The target was D-arabinose 5-phosphate isomerase from Gammaproteobacteria.

Target sequence: MPLPSRCWKPAVFTAEDFALSHPGGALGRKLLLRVNDIMHTGDEIPHVGLEATLRDALLEITRKNLGMTAICDDEMNIIGIFTDGDLRRVFDTGIDMRNASIAEVMTRGGIRIRPGTLAVDALNLMQSRHITCVLVADGDRLVGVIHMHDLLRAGVV

Starting nanobody, numbered sequentially along its chain: AVQLQASGGGFVQPGGSLRLSCAASGFTISISFMGWFRQAPGKEREFVSSIFGIVDLINYADSVKGRFTISRDNSKNTVYLQMNSLRAEDTATYYCAKKDFGAGPDDYPYWGQGTQVTVSS

Here is the predicted structure of the unmutated complex.
């Protein structure tokens, strides 16, 4: 495949370089969207505290309608996540779901990206990791959530 | 395979009652969103009621609030719709539906066969 009109530099070729090298610019402008331009913020972020029950988490997931919730401390630092896949896993174990704590059943950690991440890089991450939702963090602090549907709606895909 | 079997429809006079059942197989209703919808001839399908069983999150359309009650029996994997104080405008084919966790509010990809409810004097 021929290189773009700009000099090709492996390892440092970015989505911005690709966008600038393609005439017409519609695809290029979509490649310059950043996660913080389209992510869910504030009251739209599904989250519960570590002291929450599984029931509390399920209500939060339902209320925010993104298929998941984060688990955070009092300063909004990310501790874990809980998804619909986790719900199916937990149901299959046969634990008493009415009385379970979220800390007991959550997935600790969670894949996260920075707010300045390009939307196309978020898409690539979602595809490579086989996930539909990614946490957006400033350090350990949760500042947003982005879903595959948000990328589709913004025209990135 | 996901299957939904709605039953309990019939003819009833205004003011009467009917109880619809939706027997589910191929999945567990307790961790699923279950809904009742209805469609009168020549009309669009409309939402009636929904339940998310594990947390008993229940919703009703305004037109049926106070008259209809959704419930479930997890041991029979069955959802019910108790319809009281029936009116002529409740005449429709009633459908049971399931959506996946995290799907949009109106996105129910799994539907059962309908059961006919006819309210007439």

All structures and binding effects described here were computed, and none was measured.

The first trial, I54Y in the binder's CDR2, ranked worse than the starting design, which remained the current lead. The change replaced a branched aliphatic side chain with a larger phenolic ring. Neither version could be placed reliably on the target, so contacts offered no explanation.

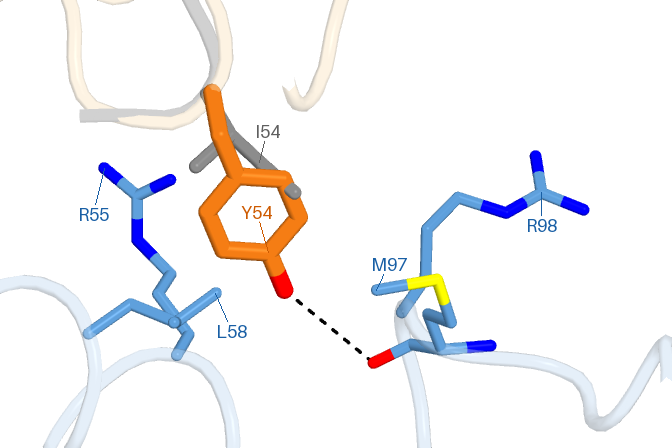
I54Y near target R55, L58, M97 and R98, with the old binder overlaid on the new pose, the old side chain gray, the new one orange and target residues blue. Throughout, dashed lines are the polar contacts of just the one model drawn; the description keeps to bonds found in a majority of the models.

G102Y, in CDR3, also ranked worse. A bulky ring in place of glycine may have restricted the loop or crowded its surroundings, but the binding mode was still too uncertain to tell.

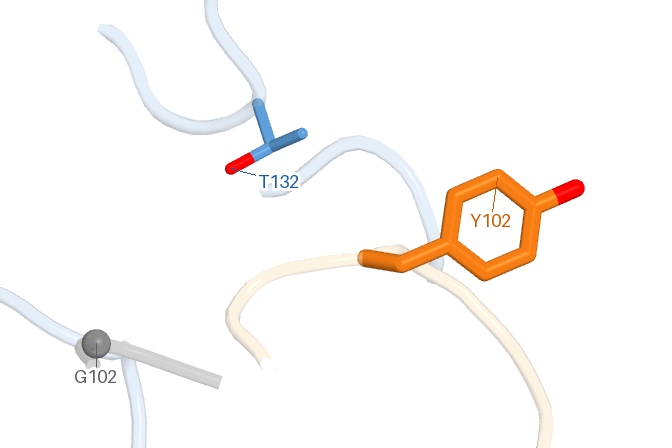
G102Y beside target T132, with the old binder superimposed on the new pose.

With G102S, the ranking was essentially unchanged. Serine added only a small hydroxyl-bearing side chain, and the binder still lacked a well-defined position on the target.

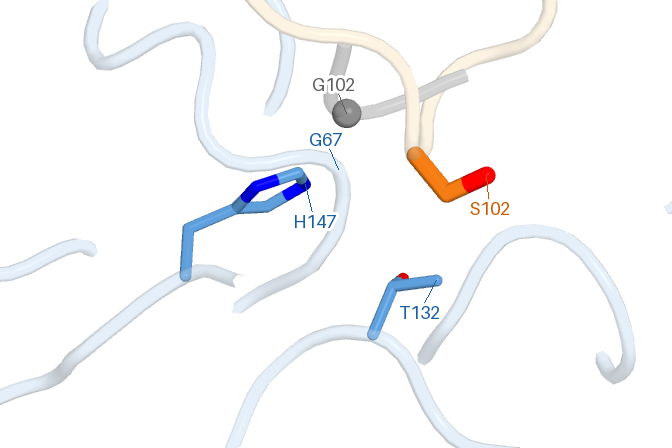
G102S near target G67, T132 and H147, with the old binder overlaid on the new pose.

G102N likewise ranked about level with the current lead and was not kept. The asparagine was modelled with a backbone hydrogen bond to target H147, which brought no evident benefit. Position 102 thus seemed to tolerate small polar residues more readily than a large ring.

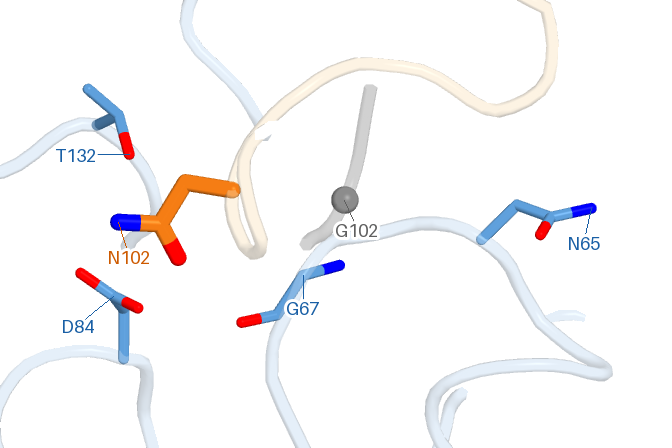
G102N with target N65, G67, D84 and T132.

The CDR2 change V55I ranked better and gave a new current lead. Whereas the valine design had no dependable placement, binder I55 made a backbone hydrogen bond to target R55 and lay against the helical target residues R55, L58 and L59. The extra methylene probably improved the fit to the leucines and the aliphatic stem of the arginine, helping to seat the loop.

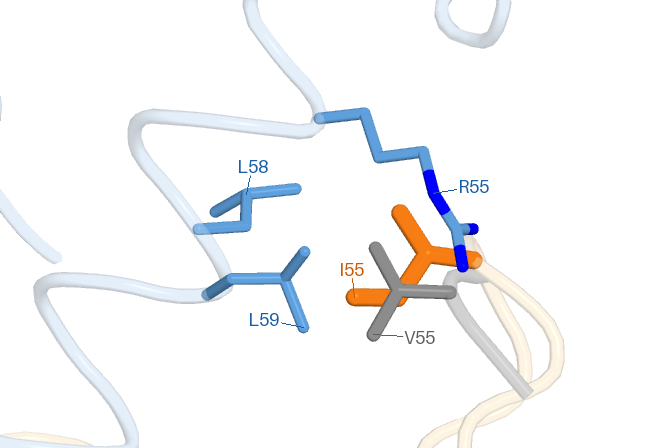
V55I with target R55, L58 and L59.

On that background, F101L in CDR3 ranked better and was carried forward. The phenylalanine had touched target L58, I61, G67, D84 and L87. Leucine retained I61, D84 and L87, while binder F52 gained contact with target T62. A smaller hydrophobic residue may have let the neighboring loop settle more closely, outweighing the contacts given up.

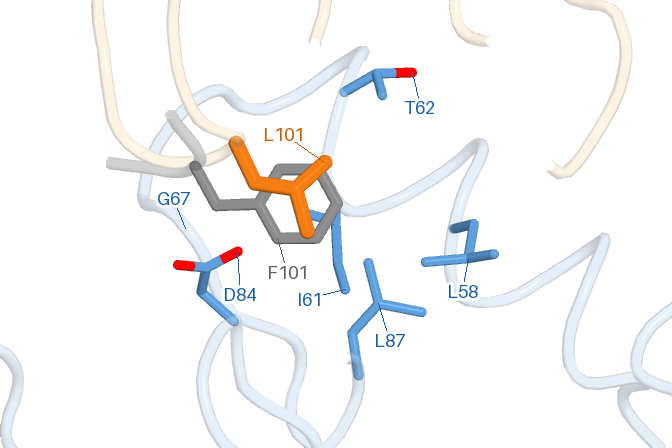
F101L among target L58, I61, T62, G67, D84 and L87.

The next trial, I31Q in CDR1, ranked worse. Isoleucine had rested against L87, R88 and F91 on a target helix, but glutamine reached only F91, and the binder moved. Binder T28 left target F91, and binder F33 and F52 left target T62. In exchange, binder F33 met target L87, binder I55 met target M97, and binder I54 formed a backbone hydrogen bond to target R98. These gains apparently did not make up for putting a polar amide on a largely nonpolar patch.

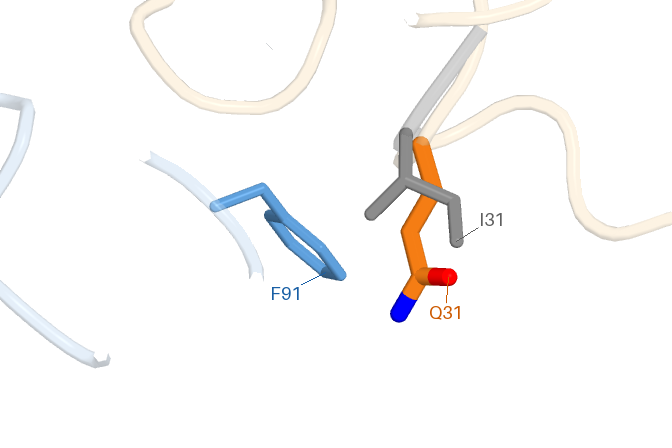
I31Q beside target F91, with the old binder superimposed on the new pose.

P105I in CDR3 made little difference to the ranking, and proline was retained. Both side chains only grazed N65 in a target loop, suggesting that this position contributed little. Binder F52 lost its contact with target T62 without an obvious penalty.

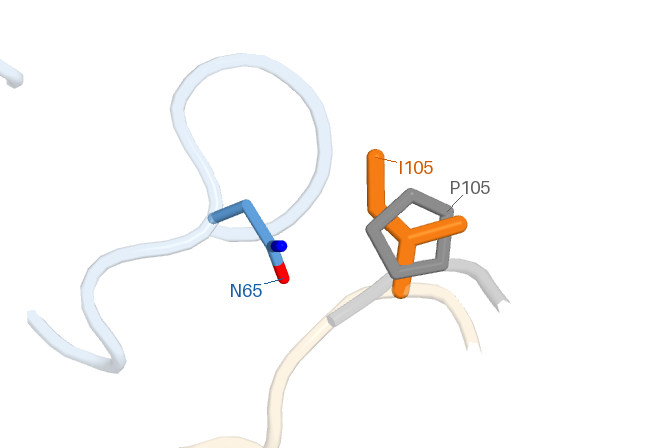
P105I beside target N65.

When F52S was introduced in CDR2, the design ranked far worse. The phenyl ring had covered target L58 and T62, and with serine the complex could no longer be modelled with confidence. A short polar side chain presumably could not replace the broad hydrophobic surface that held CDR2 against this helix.

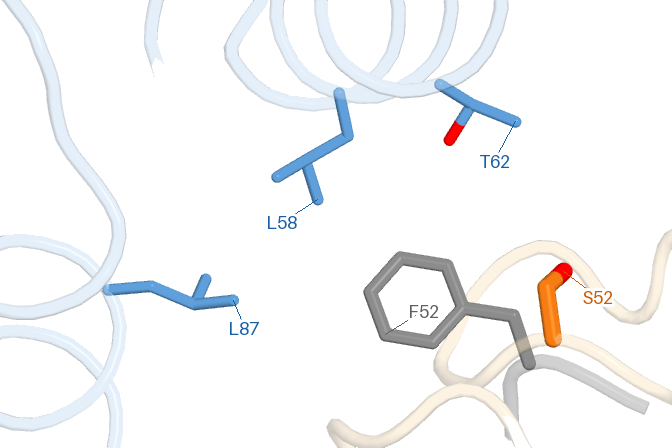
F52S with target L58, T62 and L87.

Back in CDR1, I31F ranked far worse than the current lead. The isoleucine's packing against target L87, R88 and F91 gave way to an uncertain binding mode. Hydrophobicity alone was evidently insufficient, and the rigid ring may have been too large for the space.

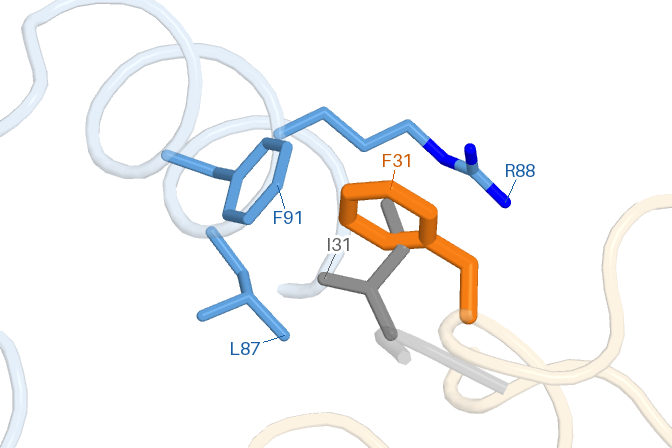
I31F with target L87, R88 and F91.

I31M, too, ranked far worse. Methionine still reached target L87, R88 and F91, so its own contacts did not explain the drop. Elsewhere, binder F52 lost target T62 and binder L101 lost target L87, although binder I54 picked up L87 and binder D100 moved away from the like charge of target D84. The flexible, unbranched chain may have supported the surrounding packing less well than isoleucine.

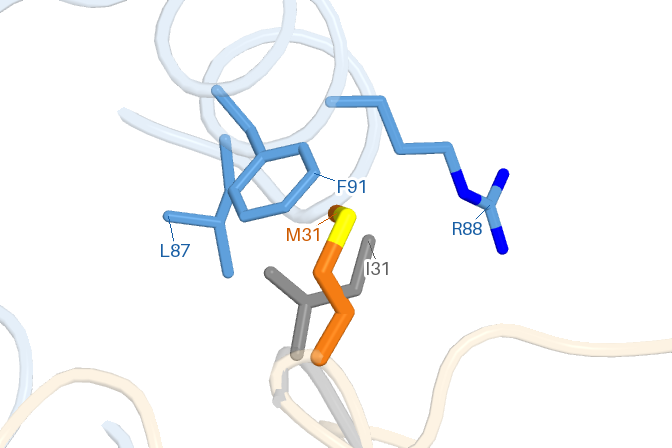
I31M with target L87, R88 and F91.

A further change at this position, I31Y, again ranked far worse. As with phenylalanine, no reliable pose replaced the one in which isoleucine met target L87, R88 and F91. Together, the variants suggested that this site selected for a compact, branched, nonpolar shape.

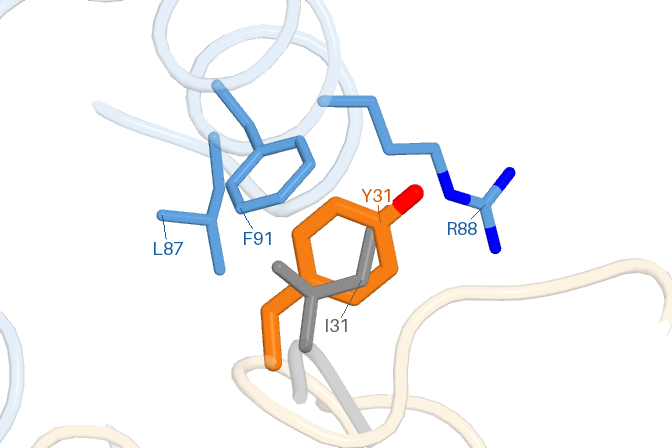
I31Y with target L87, R88 and F91.

At the adjacent CDR1 position, S30L ranked better and became part of the current lead. Serine had only brushed target F91, whereas leucine packed against it, plausibly burying more of the ring. Binder I54 switched from target F91 to L58. Target R98 lost a salt bridge with binder D56 but also a repulsive approach to binder R72, so the gain may have reflected more than the leucine contact.

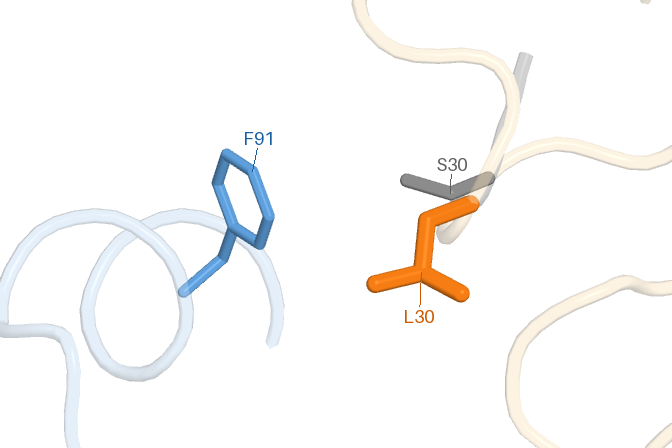
S30L beside target F91.

The trial of I55W in CDR2 produced a design that ranked far worse. Tryptophan kept contact with target R55 and L58, traded target L59 for L54 and hydrogen-bonded to the backbone of target R98, but the backbone bond to R55 disappeared. The binder also shifted, separating its I31, F52 and I54 from target L87, T62 and L58, respectively. Although the step from valine to isoleucine had helped, an indole seemed too large to fit without disturbing the wider interface.

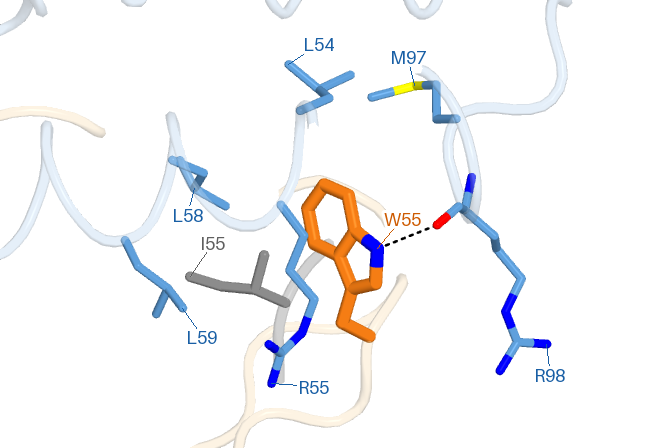
I55W among target L54, R55, L58, L59, M97 and R98.

G53V, also in CDR2, ranked better and was kept. Neither residue made a consistent contact with the target, leaving no direct explanation. Valine may have stiffened the loop between binder F52 and I54.

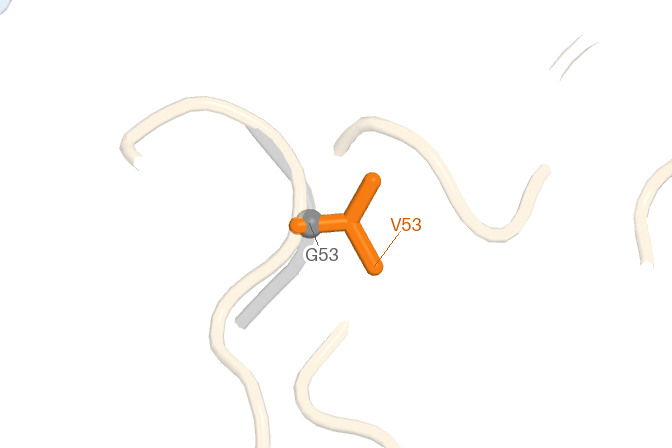
G53V, with no target residue near enough to be drawn.

In CDR3, L101Y ranked far worse. In the current lead, the leucine lay against target I61 and D84. Tyrosine kept these, added target L58 and L87, and hydrogen-bonded to the L58 backbone. Binder F52 gained target L87, but both it and binder F33 lost target T62, and binder P105 lost target N65. As the earlier comparison with phenylalanine had suggested, a ring here seemed to make its own contacts at its neighbors' expense.

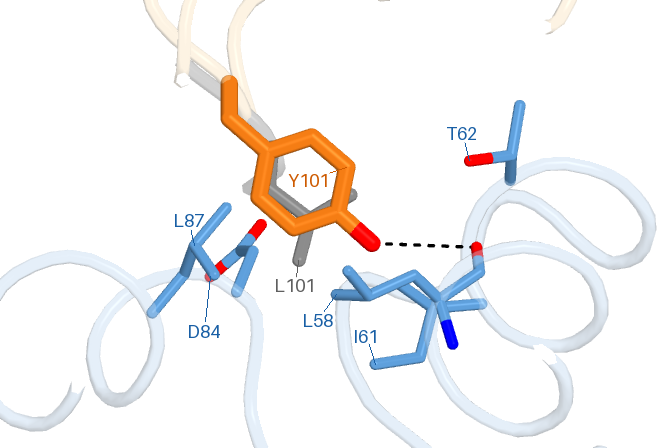
L101Y among target L58, I61, T62, D84 and L87.

The L101D variant ranked far worse as well. Aspartate formed a salt bridge with target R88 but gave up the packing against target I61 and D84, while binder F52 exchanged target T62 for L87. The ion pair probably could not repay the loss of nonpolar contact and the cost of desolvating a carboxylate.

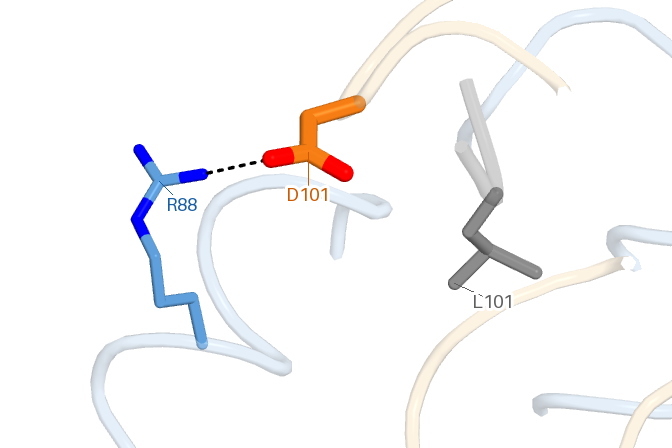
L101D beside target R88, with the old binder overlaid on the new pose.

The best design overall combined S30L, G53V, V55I and F101L. It ranked far better than the starting design, and its interface was predicted with confidence.

Final sequence: AVQLQASGGGFVQPGGSLRLSCAASGFTILISFMGWFRQAPGKEREFVSSIFVIIDLINYADSVKGRFTISRDNSKNTVYLQMNSLRAEDTATYYCAKKDLGAGPDDYPYWGQGTQVTVSS

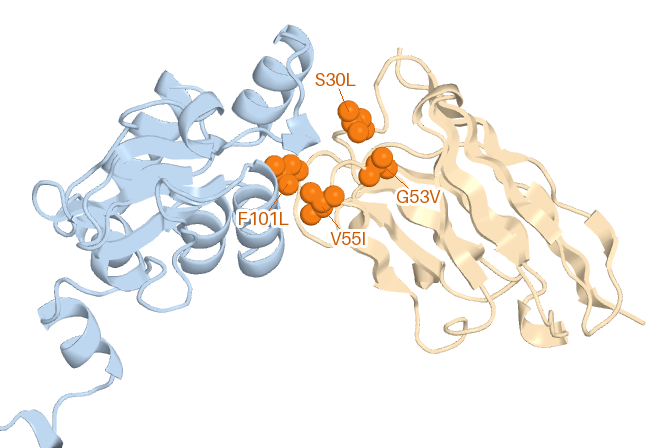
The whole final complex, with the target pale blue, the binder pale orange and side chains that differ from the start as orange spheres.

For this target, the predictions favored closely fitted hydrophobic side chains against a mostly helical surface. In CDR1, that meant leucine at position 30 on target F91 and isoleucine at 31 on target L87, R88 and F91. In CDR2, it meant phenylalanine at 52 over target L58 and T62, isoleucine at 55 along target R55, L58 and L59, and valine at 53, perhaps as loop support. In CDR3, leucine was preferred at 101, against target I61 and D84, while positions 102 and 105 accepted some changes without benefit.

The predictions disfavored aromatic residues at binder positions 31, 55 and 101, methionine at 31, and the polar or charged replacements tried at 31, 52 and 101. Tyrosine at 54 or 102 was also unfavorable, though only tested while the pose was uncertain. An added hydrogen bond or salt bridge did not improve predicted binding when it came at the cost of the surrounding nonpolar fit.